Client: My target is a helix-turn-helix transcriptional regulator from Oscillospiraceae, possibly just one domain of it, and I have a 66-residue minibinder.

Target sequence: MARRSIVLEERKQIKIFTNPVRQEMIRLLRLSEVPLTAKDLADRLYLSPAAVQHHLKKLEEIGVVEVDHHARAGDMEVTYYRDADVEVQLQMGRNDGFQGEREALAANLVDGAFRRFLAAAQQHNENEISEYGAMLSGVLHLSPEDRRILMEQVGQFLRSHDTAKAENLEHWEYVILAYRA

Starting binder: SKKEIIEKLEELYERIEATGASDETVQYFANGIRELAADDDDEGSEIVASELLEEAIQYLQEREAQ

Computed backbone of the complex, before any changes:
Amino acid sequence: MARRSIVLEERKQIKIFTNPVRQEMIRLLRLSEVPLTAKDLADRLYLSPAAVQHHLKKLEEIGVVEVDHHARAGDMEVTYYRDADVEVQLQMGRNDGFQGEREALAANLVDGAFRRFLAAAQQHNENEISEYGAMLSGVLHLSPEDRRILMEQVGQFLRSHDTAKAENLEHWEYVILAYRA
Amino acid sequence: SKKEIIEKLEELYERIEATGASDETVQYFANGIRELAADDDDEGSEIVASELLEEAIQYLQEREAQ
């Protein structure tokens, strides 16, 4: 079954998605084994529950976060949220006036991944590198056909492993940048 | 207005730091102010701004009453 894909074309949608706090909320939801409440997220983000509720509402409007269920605690209803398991198409390279937002998002993703990679290296410094991380850098010499094959194979592997099929699987975060020089 | 609330929050934030507030408390108010200033949904975030302002005022009232 194919994973849902959404394309953000409207100014409002792009601004909602590229907000750094909302991106961190999406990341926390994807890493969580269970749905989270606004209070769970607020505690981790050092924000008020009201601020988090506002962010969750905006993310729900564009379809990247969903309500998982409601529960009751006495007279109060508590809402649990989850990542909507969608692939978001950012349309990098478009000249439509939102390039600053897209570039800021990309920079934050790369910087965040690198900083977390360094932290993982310190946390696991007595383990073999293949058990906690990898950093690859180099130059490829590709025909147009080989480039297509590479992108297809990488994409296929990532999509086939972006949902848990068993319990107790490792969580690996990644950012892959490749470009024609 | 949200802008007026943010200006007041920035003023109170300096007073909160002056109380010797914990790093977590300082980060909480700093994060809140930064996010309000960056959010272009003024109507949707004005309630959030008002609540954060009330929290800042309450924090200072409790610390200054000691």

Where is the site?

Consultant: It spans target Lys15, Asn19 to Arg22, Leu45 to Ser48, Ala50, Ala51, His54, His55 and Lys58. All structures and outcomes here are computed, with no experimental check. The starting binder, our first reference, has no reliable docked position.

Client: What about arginine in place of binder Gln27 and Glu46, and tyrosine in place of Leu52?

Consultant: This variant ranks better and becomes the reference. Arg27, in helix 2, rests against target Tyr46 and hydrogen-bonds to it. In helix 3, Tyr52 lies on target Ser48 and bonds to its backbone, while Arg46 makes no lasting contact. The credit cannot be divided among them.

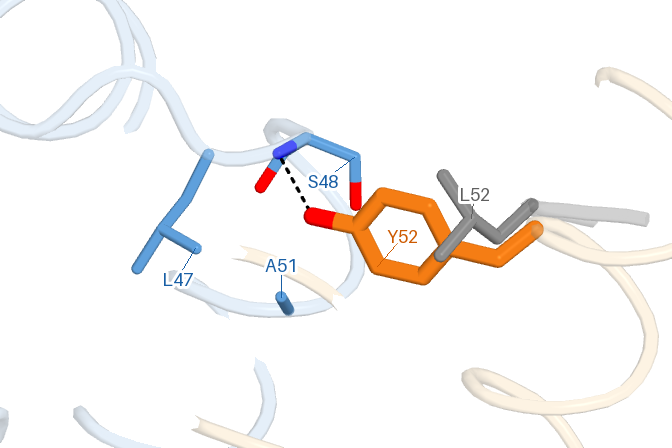
Tyrosine in place of Leu52, with the old side chain gray, the new one orange, and target Leu47, Ser48 and Ala51 blue. Each close-up shows one of several predicted models, with close polar atoms joined by dashes; the text goes by what most predictions agree on, which may be fewer bonds.

Client: Glutamine in place of Ala38 and lysine in place of Ile47?

Consultant: The pair comes out ahead in the prediction, and both carry forward. Ala38, in helix 2, grazes target Asn19, and glutamine also brushes Pro20 and Val21. Neither residue at binder position 47 holds a contact, so the interface explains little.

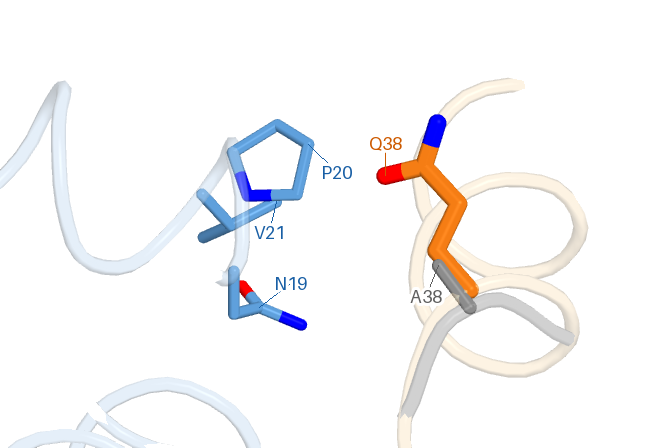
Glutamine in place of Ala38, near target Asn19, Pro20 and Val21.

Client: Tyrosine in place of Asp39 and leucine in place of Gly44?

Consultant: That ranks far worse, with no dependable pose. Asp39, in a binder loop, forms a salt bridge with target Arg22 and a hydrogen bond to His54. Losing that charge may hurt, as may added bulk where Gly44 skims target His54.

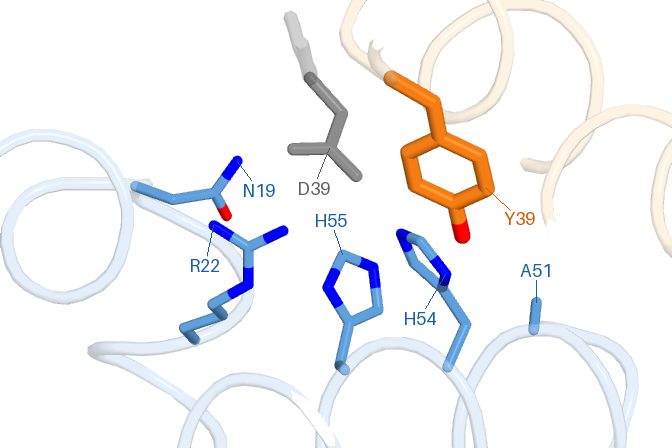
Tyrosine in place of Asp39, near target Arg22 and His54.

Client: Methionine in place of Arg27 and histidine in place of Val48?

Consultant: These are expected to reduce affinity sharply, and the docking becomes uncertain. Arg27 leans on target Tyr46, and Val48, in helix 3, fits against target Ala51 and His54. A larger, polar ring may suit that spot poorly, though neither change is isolated.

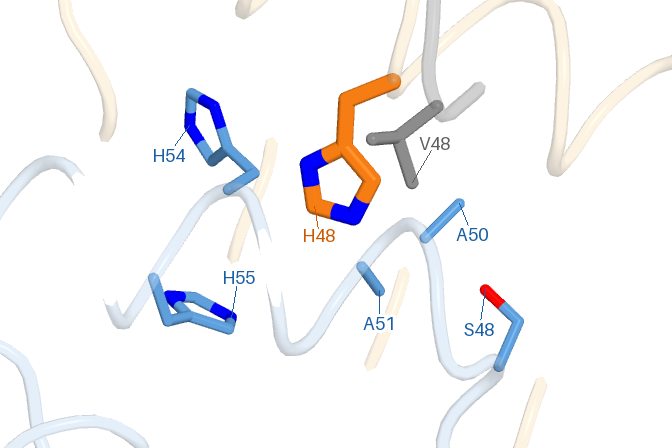
Histidine in place of Val48, near target Ala51 and His54.

Client: Methionine in place of Tyr28, valine in place of Asn31 and tyrosine in place of Asp40?

Consultant: The variant scores far below the reference and has no settled placement. Tyr28 covers target Leu47 and Ser48, and Asp40 grazes Lys15. Asn31 contacts target Tyr46 and bonds to the Leu45 backbone, a bond valine's side chain cannot make. Any of the three could matter.

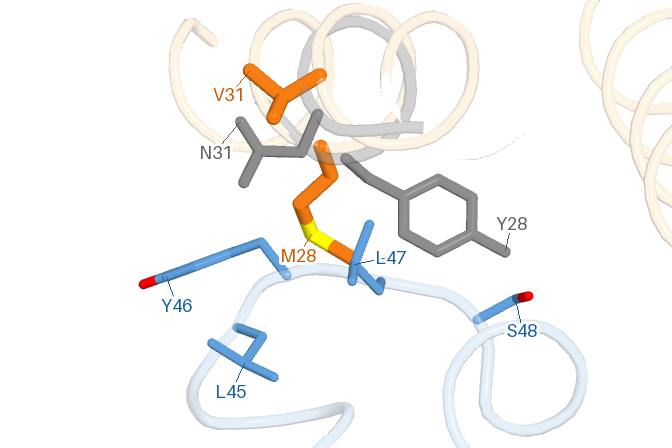
Valine in place of Asn31 and methionine in place of Tyr28, overlaid on the earlier pose beside target Leu45 to Ser48.

Client: Leucine in place of Glu35 and tyrosine in place of Gln38?

Consultant: They come out far behind, without a trustworthy pose. Glu35, in helix 2, sits against target Val21, Leu47 and His55 and hydrogen-bonds to the histidine. Leucine cannot supply that bond, and tyrosine may crowd target Asn19 to Val21, which Gln38 only brushes.

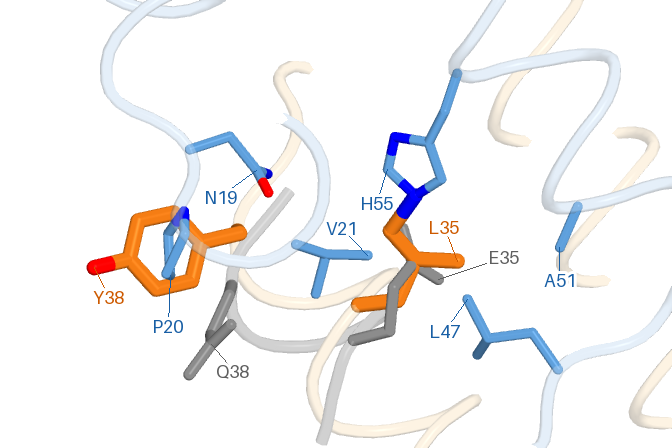
Leucine in place of Glu35 and tyrosine in place of Gln38, near target Pro20, Val21, Leu47 and His55.

Client: Aspartate in place of Glu35?

Consultant: This is expected to enhance affinity greatly, and it becomes the reference. Aspartate keeps the same three neighbors and the His55 bond, while binder Asp40 now settles against target Lys15. Perhaps the shorter side chain lets the binder seat more snugly.

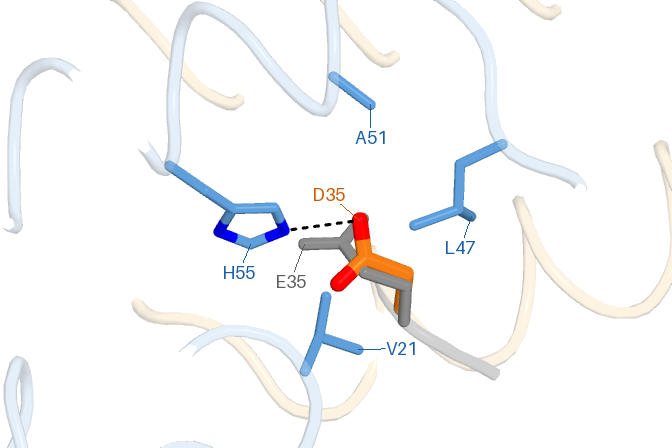
Aspartate in place of Glu35, among target Val21, Leu47 and His55.

Client: Threonine in place of Asp35, glutamate in place of Gln38 and phenylalanine in place of Glu55?

Consultant: That ranks far worse. Thr35 retains target Val21 and Leu47 but loses His55, a plausible cause. Binder position 38 still meets Pro20, and position 55 still grazes Ser48. Binder Glu51 gains a bond to Ser48, while Asp40 stops packing against Lys15.

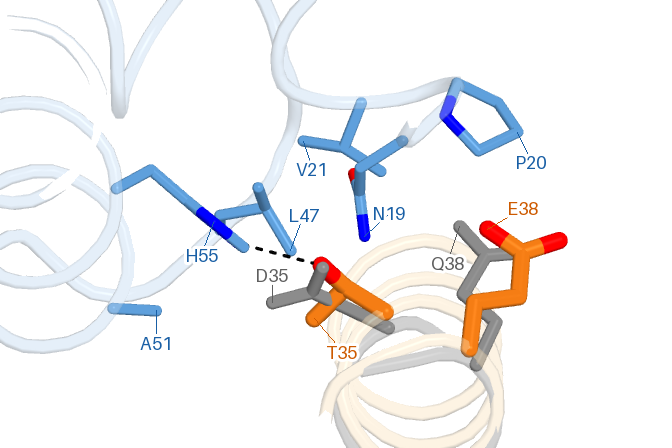
Threonine in place of Asp35 and glutamate in place of Gln38, near target Pro20, Val21, Leu47 and His55.

Client: Phenylalanine in place of Glu51?

Consultant: It ranks about level, so the reference stays. Glu51, in helix 3, hardly reaches target Ala50, whereas the ring lies on Ser48 and Ala50. Covering these small residues seems to add little.

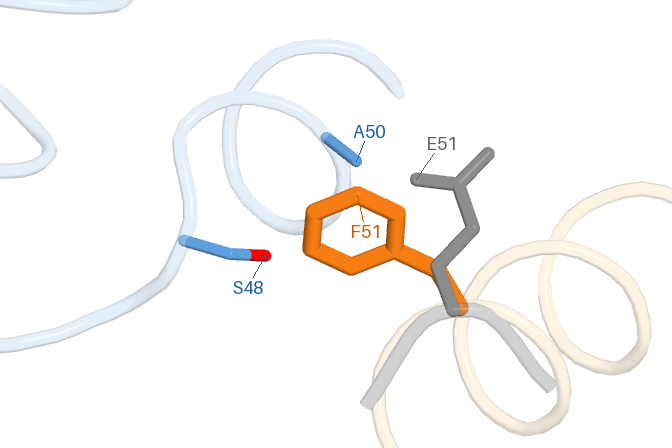
Phenylalanine in place of Glu51, beside target Ser48 and Ala50.

Client: Lysine in place of Tyr28 and isoleucine in place of Asp35?

Consultant: The pair scores far below the reference, with no reliable docking. Isoleucine cannot bond to target His55, and lysine puts a charge where a ring covered hydrophobic Leu47. Either could be responsible.

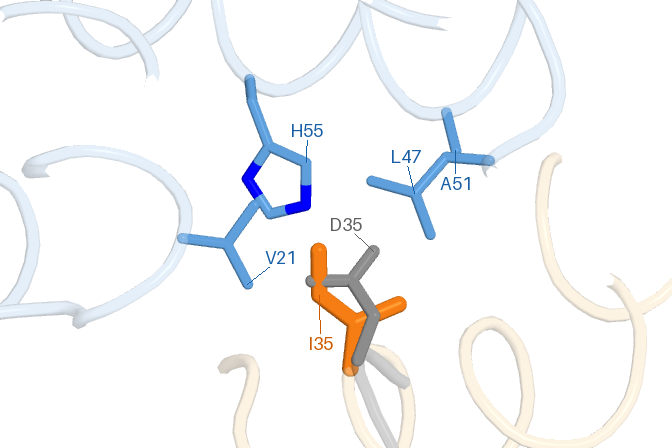
Isoleucine in place of Asp35, among target Val21, Leu47 and His55.

Client: Methionine in place of Tyr28 and phenylalanine in place of Asp35?

Consultant: These come out far behind. Met28 trades target Ser48 for Tyr46 and keeps Leu47. Phe35 meets Val21 and Leu47 but loses His55, again hinting that hydrophobic contact cannot replace that hydrogen bond.

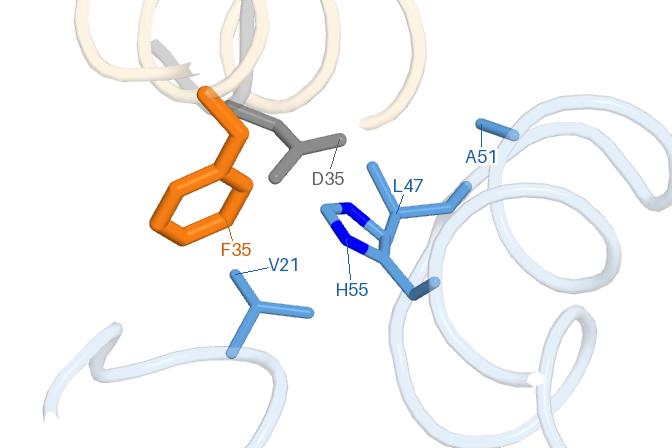
Phenylalanine in place of Asp35, among target Val21, Leu47 and His55.

Client: Tyrosine in place of Glu24, leucine in place of Tyr28 and asparagine in place of Glu55?

Consultant: Predicted affinity is about unchanged, and none is kept. Tyr24 meets target Tyr46 as glutamate does, and Leu28 holds Leu47 but not Ser48. Asn55 loses a faint Ser48 contact, and Asp40 its packing on Lys15. A ring at binder position 28 appears optional in this combination.

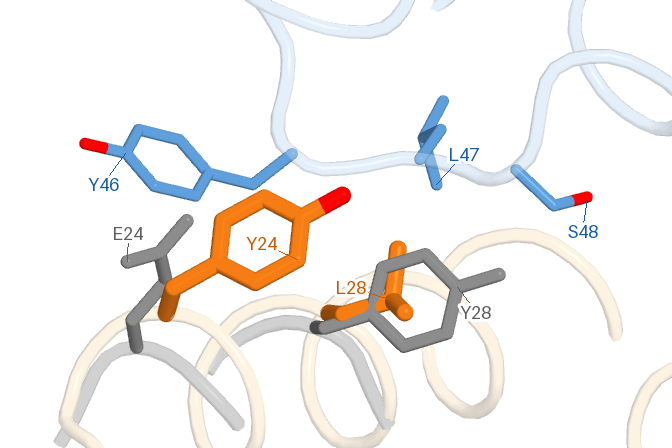
Leucine in place of Tyr28 and tyrosine in place of Glu24, beside target Tyr46, Leu47 and Ser48.

Client: Valine in place of Arg27?

Consultant: It roughly ties with the reference, which stands. Both side chains rest on target Tyr46, suggesting that arginine's charge is dispensable.

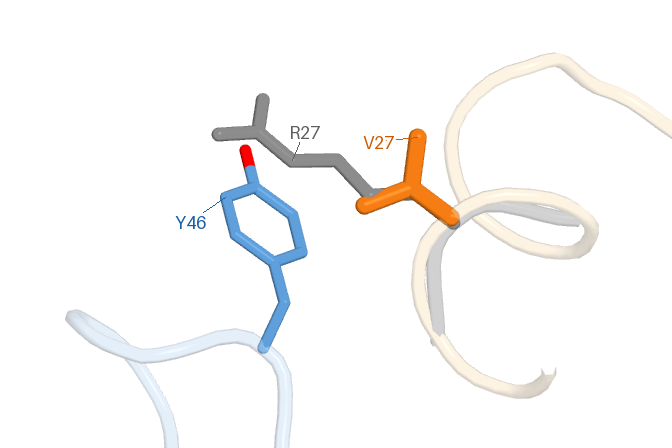
Valine in place of Arg27, beside target Tyr46.

Client: Aspartate in place of Tyr28?

Consultant: This is expected to reduce affinity steeply, and the pose becomes unreliable. Tyrosine lies across target Leu47 and Ser48, and a short, charged side chain is probably a poor cover for that leucine.

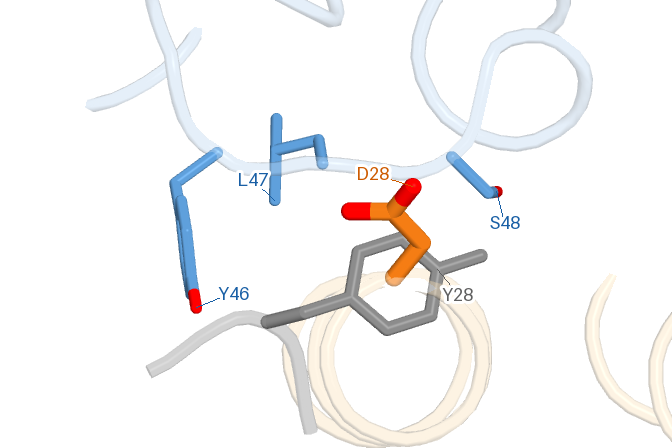
Aspartate in place of Tyr28, near target Tyr46, Leu47 and Ser48.

Client: Methionine in place of Glu24, aspartate in place of Ser45 and arginine in place of Glu51?

Consultant: The variant ranks far worse. Ser45 only skims target His54, while Asp45 bonds to it and forms a salt bridge with Lys58. Binder Asn31 also gains a bond to the Tyr46 backbone. However, Asp39 loses its His54 bond, Met24 leaves Tyr46, and Arg51 holds no contact. The two aspartates may compete for the histidine.

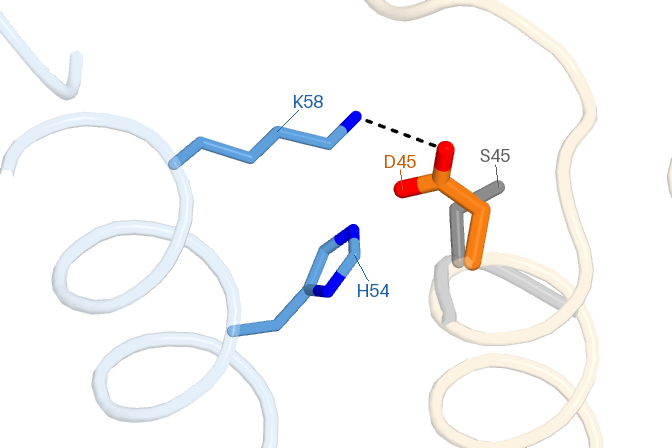
Aspartate in place of Ser45, beside target His54 and Lys58.

Client: Threonine in place of Gln38?

Consultant: It comes out about even and is not adopted. Both residues contact target Pro20, so length seems unimportant, although binder Asp40 no longer packs against Lys15.

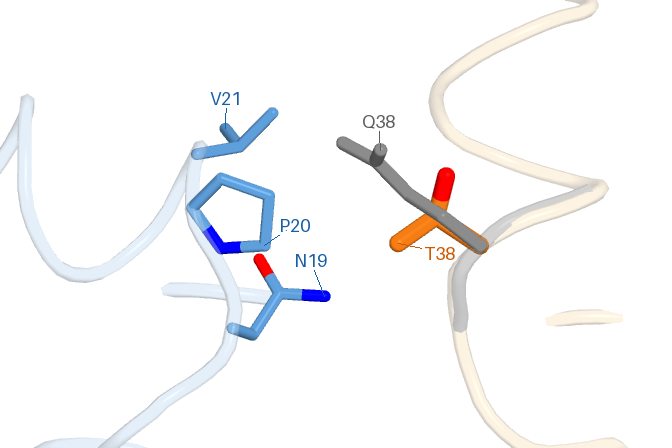
Threonine in place of Gln38, near target Asn19, Pro20 and Val21.

Client: Leucine in place of Val48 and valine in place of Tyr52?

Consultant: That scores below the reference. Leu48 adds target Ala50 to its contacts with Ala51 and His54, but Val52 loses tyrosine's packing and backbone bond at target Ser48. That loss may outweigh the gain.

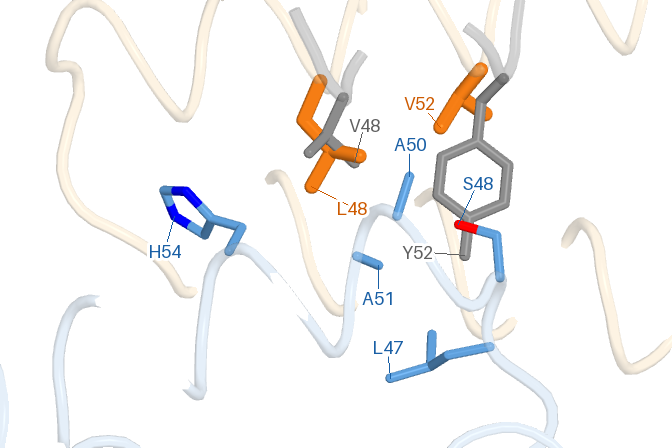
Leucine in place of Val48 and valine in place of Tyr52, near target Ser48, Ala50, Ala51 and His54.

Client: Glutamine in place of Asp35 and glutamate in place of Gln38?

Consultant: They rank about the same, leaving the reference in place. Gln35 keeps target Val21, Leu47 and the His55 bond, so a charge may be unnecessary there. Glu38 stays on Pro20 and adds a backbone bond to Asn19, while Asp40 loses its packing on Lys15.

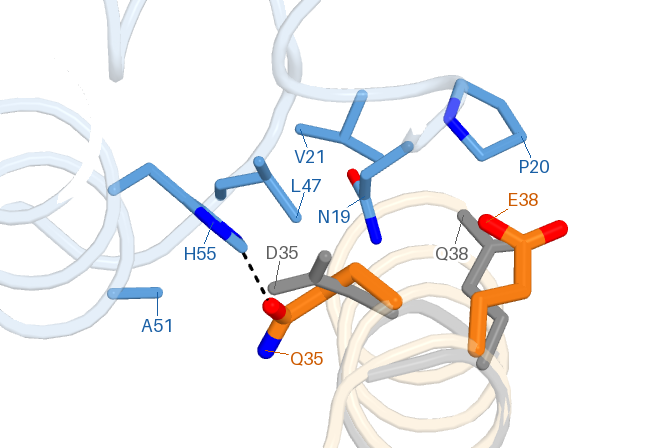
Glutamine in place of Asp35 and glutamate in place of Gln38, near target Asn19, Pro20, Val21 and His55.

Client: Which design is best overall?

Consultant: The one carrying Arg27, Asp35, Gln38, Arg46, Lys47 and Tyr52. It ranks far better than the start, with a confidently predicted interface.

Its sequence: SKKEIIEKLEELYERIEATGASDETVRYFANGIRDLAQDDDDEGSRKVASEYLEEAIQYLQEREAQ

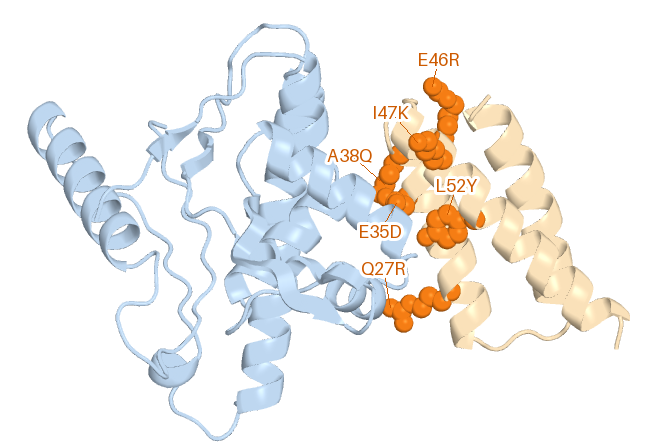
The final complex, with the target pale blue, the binder pale orange and side chains that differ from the start as orange spheres.

Client: What does this target want from a binder?

Consultant: The predictions favor a hydrogen-bonding partner for target His55 at binder position 35. Aspartate far outranks glutamate, which makes the same bond, and glutamine keeps pace alongside Glu38. They also favor hydrophobic cover for target Leu47 at binder position 28.

The best model adds an acidic loop, with binder Asp39, Asp40 and Asp42 pairing with target Arg22, Lys15 and Lys58. Binder Asn31 and Tyr52 bond to exposed target backbone, and compact Val48 fits against target Ala51 and His54, though none of these is tested alone. Binder positions 27, 38 and 51 tolerate some variety.

The predictions argue against aspartate at position 28. Less certainly, since other changes accompany them, they disfavor threonine or hydrophobic residues at 35, losing Asp39 or Tyr52, and a second acid competing for target His54.